Mutating a nanobody against a DUF7674 family protein

The target, a DUF7674 family protein from Gammaproteobacteria: MIVNENCMKLILNKVPEFELAWQAHLEFWGDEKAGLSNDLSEFASYLVDNIETLSIDKRQDIFLFIETCLNEGDESVKDAVATCLLENLLNAVSEGRVDSKLFVNLLGQESKKFCKSWDEFTGVKTPGL

The starting nanobody, numbered sequentially along its chain: EVQVVESGGGLVQPGGSLRLSCAASGFDLSNDGVYLGWYRQAPGNQHERVAIIINPGRTEYPDSVKGRFTISRDNAKNTGYLQMNSLKSEDTAVYYCAALLILEGAKLYWGQGTQVTVSS

All structures and binding outcomes here are computed predictions, not measurements.

1. Y35K/A106I vs. the starting design: predicted to bind far more weakly. The binder's Tyr35, in CDR1, lies against target Thr83, Trp118 and Phe121, while its Ala106, in CDR3, touches target Phe114 and makes a backbone hydrogen bond to Ser117. The variant has no reliable pose. Lysine puts a charge against a largely aromatic surface and isoleucine may crowd a close approach, so either could be responsible.

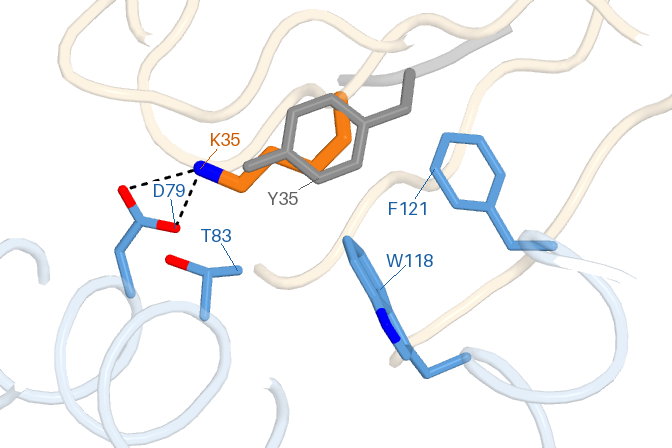
Y35K near target Asp79, Thr83, Trp118 and Phe121, with the old side chain in gray, the new one in orange and target residues in blue. The close-ups each come from a single predicted structure, whose polar contacts are dashed; the text goes by what most predictions agree on, which may be fewer bonds.

2. With I52F/I102V, the binder's predicted hold on the target loosens sharply. Its Ile52, in CDR2, meets target Phe121, and its Ile102, in CDR3, meets target Phe114. One side chain grows into a ring as the other loses a carbon, and the complex can no longer be modelled with confidence. The ring may not fit beside Phe121, but the two effects cannot be separated.

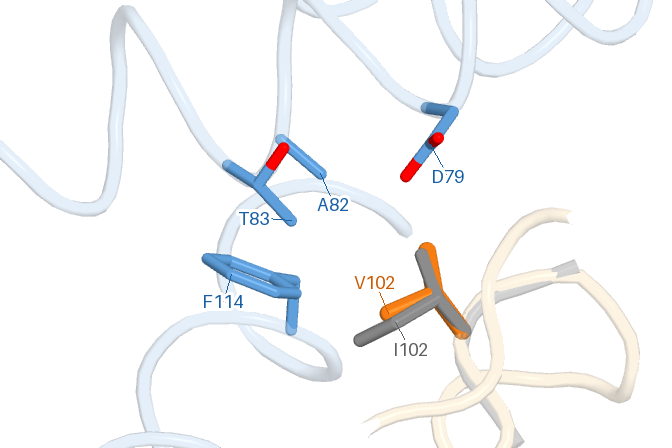
I102V beside target Asp79, Ala82, Thr83 and Phe114.

3. The R58I variant's predicted grip on the target is looser than before. Arg58, in the binder's CDR2, forms a salt bridge with target Glu87, whereas isoleucine finds no lasting partner. Losing the positive charge near that carboxylate is the likely cost.

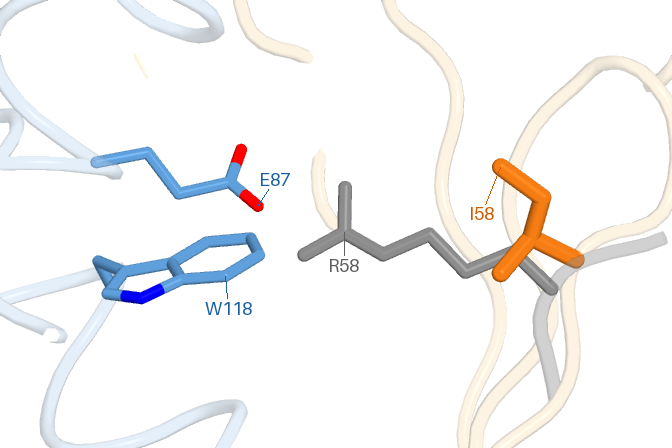
R58I with target Glu87 and Trp118.

4. I52W/I53L/I54V vs. the best design so far, still the starting one: weaker predicted binding. In the binder's CDR2, Ile52 rests on target Phe121, Ile53 only grazes it, and Ile54 rests on target Trp118. The variant's placement is uncertain. Tryptophan, like phenylalanine earlier, may be too bulky at position 52, though valine at 54 could also give up some packing.

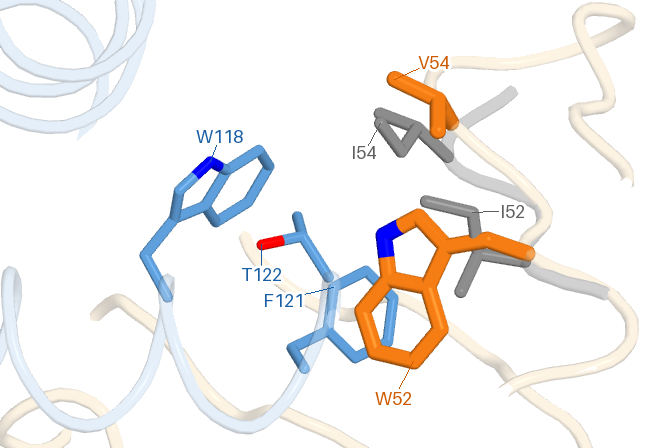
I52W and I54V, overlaid on the earlier design's pose, near target Trp118, Phe121 and Thr122.

5. With D32P/Y35H/I102V, the modelled hold loosens. The binder's Asp32 has no stable contact to lose, but its Tyr35 covers target Thr83, Trp118 and Phe121, and its Ile102 reaches target Phe114. No dependable pose emerges. Histidine is smaller and more polar than tyrosine and may cover that patch less well, while proline could constrain CDR1; no mutation is isolated here.

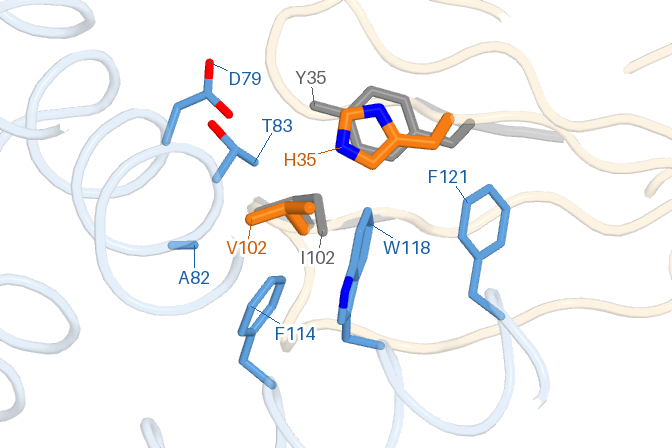
Y35H and I102V among target Asp79, Ala82, Thr83, Phe114, Trp118 and Phe121.

6. The I52V/L100I variant's computed grip is far looser than before. The binder's Ile52 and its CDR3 residue Leu100 both press against target Phe121, and Leu100 also meets target Trp118. These are conservative mutations, yet the variant cannot be placed reliably. That suggests the packing around Phe121 depends on side-chain length and branching as well as hydrophobicity.

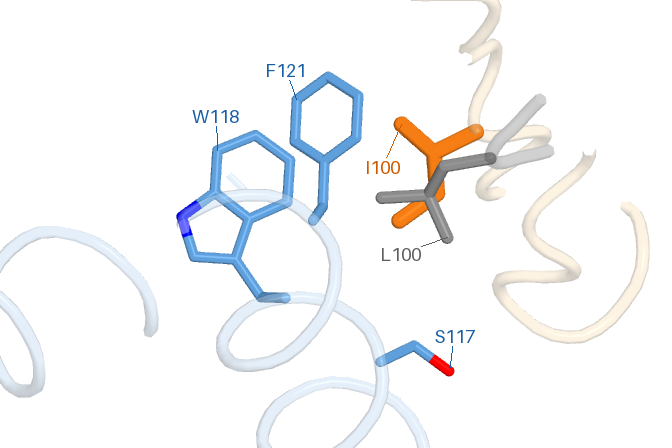
L100I next to target Ser117, Trp118 and Phe121.

7. G33K/L108R vs. the best design so far: expected to be much weaker. The binder's Gly33, in CDR1, just brushes target Asp79, and its Leu108, in CDR3, lies against target Glu120 and Phe121. Placing positive charges near two acidic residues looks reasonable, but no convincing pose results. Arginine may sacrifice leucine's nonpolar fit, or lysine may be too large for a glycine site.

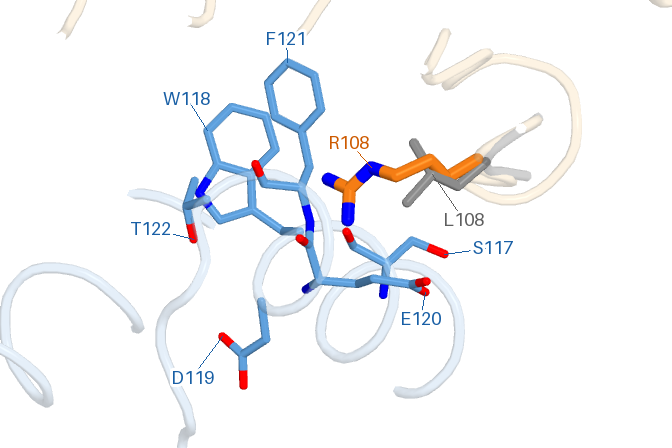
L108R, superposed on the earlier design's pose, with target residues Ser117 through Thr122.

8. With N31S/D32G/G33S, the predicted hold tightens, and all three CDR1 mutations are carried forward. Binder positions 31 and 32 make no persistent contact before or after, and Ser33 skims target Asp79 as the glycine did. The visible change is in CDR3, where the binder's Ile102 trades target Phe114 for Thr83. The contacts do not readily explain the gain. Removing a negative charge from a loop near target Asp79 may help, as may a change in the loop's shape.

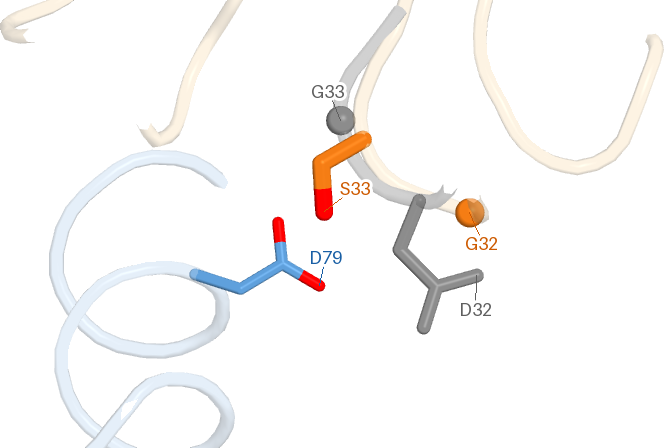
G33S and D32G with target Asp79.

9. The L29F variant's modelled grip is tighter than before, and the mutation is kept. Neither leucine nor phenylalanine at this CDR1 position makes a steady contact with the target, but the binder's Ser33 gains a backbone hydrogen bond to target Asp79. The effect therefore appears indirect: the larger ring probably supports the loop in a shape that brings Ser33 into reach.

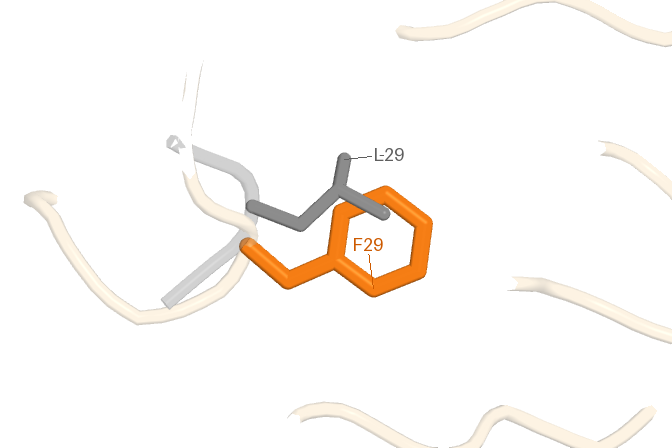
L29F in the binder, with no target residue near enough to be drawn.

10. I102L vs. the best design so far: far weaker in the prediction. The binder's Ile102 sits against target Thr83, and with leucine there the pose becomes unreliable. The two side chains have the same size, so shape is the likely cause. Isoleucine branches at the beta carbon, next to the backbone, whereas leucine carries its fork one carbon farther out, where there may be no room.

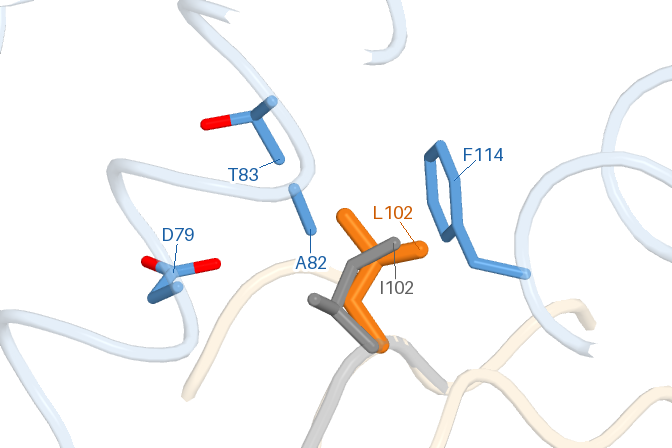
I102L facing target Asp79, Ala82, Thr83 and Phe114.

11. With L36T/L103F/L108Y, the computed hold loosens greatly. The binder's Leu36 makes only glancing contact with target Phe121, but its Leu103 lies along target Glu75 and Asp79, and its Leu108 against target Glu120 and Phe121. There is no trustworthy model of the new contacts. Rigid rings may fit poorly where the two CDR3 leucines sat, and threonine could disturb the base of CDR1.

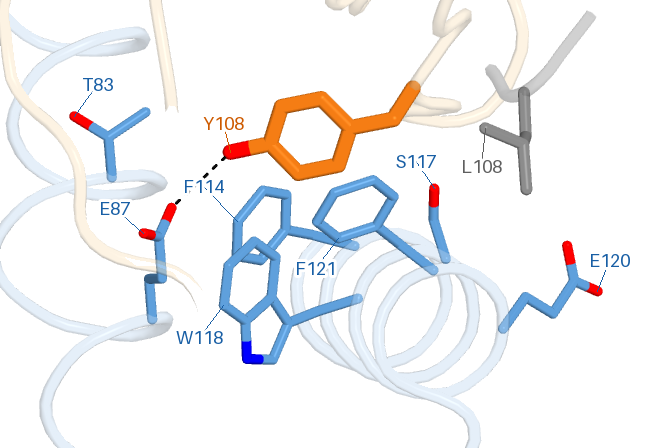
L108Y with target residues including Ser117, Trp118, Glu120 and Phe121.

12. The I102M variant's predicted grip is much looser than before. Where the binder's isoleucine met target Thr83, methionine reaches Ala82 and Phe114 as well. However, the binder's Ser33 loses its backbone hydrogen bond to target Asp79, and its Leu103 comes away from target Glu75 and Asp79. The longer side chain seems to win its own contacts by displacing more useful ones nearby.

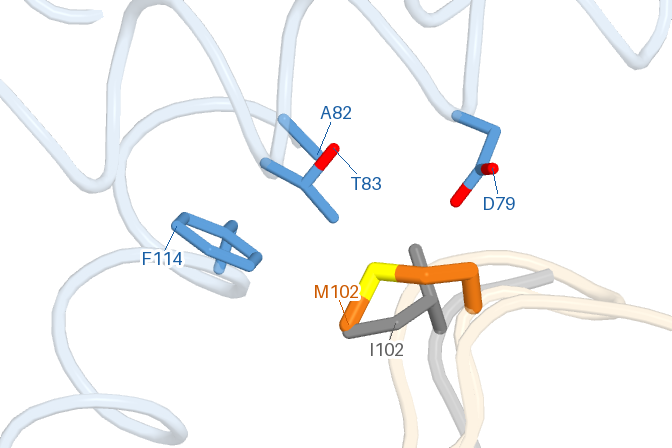
I102M alongside target Asp79, Ala82, Thr83 and Phe114.

13. R58K/I102V vs. the best design so far: predicted to be stronger, and both mutations stay. By now the binder's Arg58 no longer holds its salt bridge, and lysine keeps the charge without making a contact either. The binder's Val102 retains target Thr83 and adds Asp79, while its Tyr35 gains packing against target Glu87. Valine is short and beta-branched, which may let the surfaces settle closer than leucine or methionine allows, though the credit cannot be split between the mutations. I102V also appeared in trials 2 and 5, so those losses may reflect its companions or the earlier CDR1.

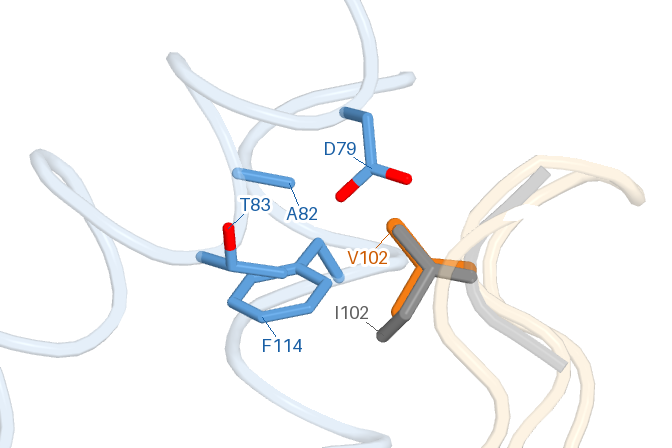
I102V with target Asp79, Ala82, Thr83 and Phe114.

14. With D28T/L36F/E60K, the expected hold loosens. Binder positions 28, in CDR1, and 60, in CDR2, have no stable target contact in either form, and the binder's Phe36 grazes target Phe121 just as leucine did. Its Leu100 picks up contacts with target Ser117 and Trp118, but its Ser33 loses the backbone hydrogen bond to target Asp79. The added packing apparently does not make up for a disturbed CDR1.

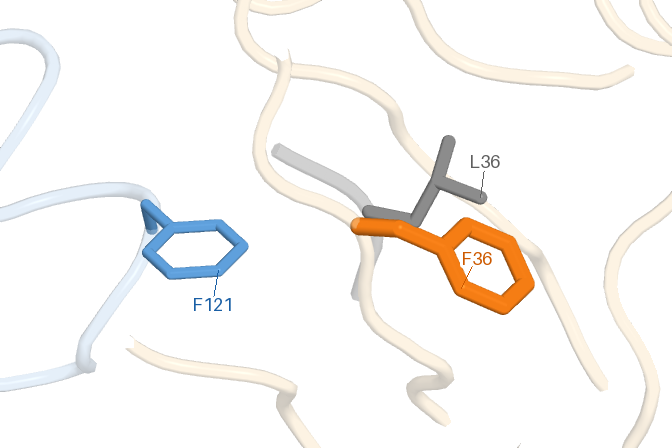
L36F near target Phe121.

15. The L36F/E60K variant's modelled grip is looser than that of the best design so far. The contacts change in the same way: the binder's Leu100 gains target Ser117 and Trp118, and its Ser33 gives up the backbone bond to target Asp79. D28T is therefore not needed for the loss. Extra bulk at binder position 36 could shift CDR1, but the charge reversal at 60 cannot be excluded.

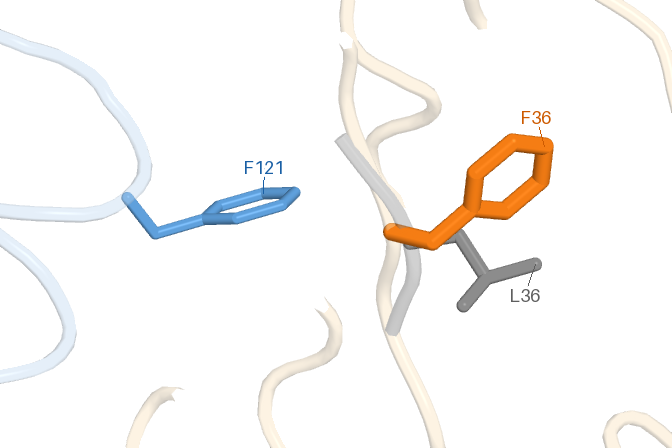
L36F shown with target Phe121.

16. S33D/Y35F/G105P vs. the best design so far: far weaker predicted binding. At this stage the binder's Ser33 has both backbone and side-chain hydrogen bonds to target Asp79, its Tyr35 hydrogen-bonds to target Glu87, and its Gly105 lightly touches target Lys113. The variant yields no credible pose. Aspartate would face a like charge, phenylalanine lacks the hydroxyl for Glu87, and proline could distort CDR3; any of these may contribute.

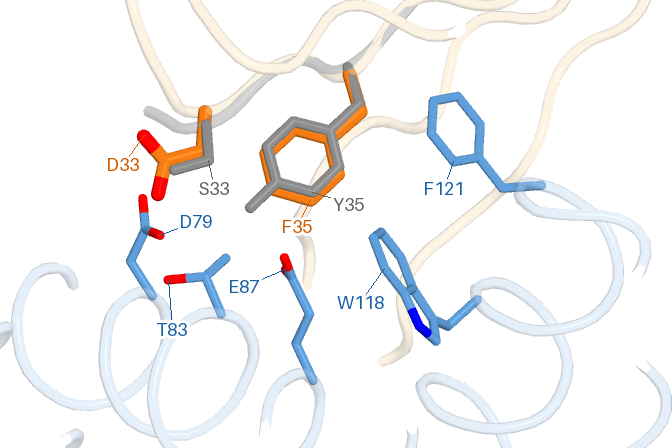
Y35F and S33D, overlaid on the earlier design's pose, with target Asp79, Thr83, Glu87, Trp118 and Phe121.

The best design overall comes from trial 13. It carries L29F/N31S/D32G/G33S/R58K/I102V and is predicted to bind far better than the start, with a confidently modelled interface.

Its sequence: EVQVVESGGGLVQPGGSLRLSCAASGFDFSSGSVYLGWYRQAPGNQHERVAIIINPGKTEYPDSVKGRFTISRDNAKNTGYLQMNSLKSEDTAVYYCAALLVLEGAKLYWGQGTQVTVSS

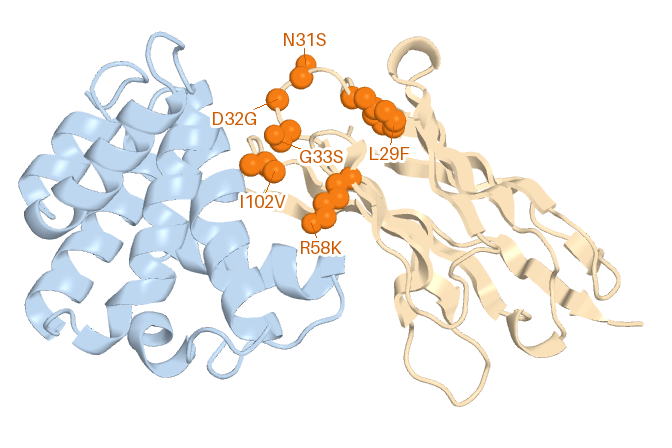
The whole final complex, with the target in pale blue, the binder in pale orange and the side chains that differ from the start as orange spheres.

The predictions favor a binder that closely surrounds target Phe121 and Trp118. The binder's Ile52, Ile54, Leu100 and Leu108 supply aliphatic packing around Phe121, and its Tyr35 spans both target rings and Thr83 while hydrogen-bonding to Glu87. The binder's framework takes part too, although it was never varied: Tyr39 hydrogen-bonds to the backbone of target Phe121, Trp110 hydrogen-bonds to target Glu120, and Arg49 lies against target Thr122. The binder's small Ala106 fits against target Phe114 and Ser117.

Around target Asp79, the models prefer a small hydrogen-bonding serine at binder position 33, helped indirectly by phenylalanine at 29, together with a short, beta-branched residue at 102. The binder's Leu103 covers target Glu75, Lys78 and Asp79, and a positive side chain at binder position 58 appears preferable to a hydrophobic one.

The clearest things to avoid in the binder are leucine or methionine at 102 and isoleucine at 58, each tested alone. Combined mutations argue more tentatively against aromatic rings at 52, 103 or 108, charges at 33 or 108, and replacing Tyr35 or Leu36. Extra packing does not improve predicted binding in any variant that loses the backbone hydrogen bond between binder Ser33 and target Asp79.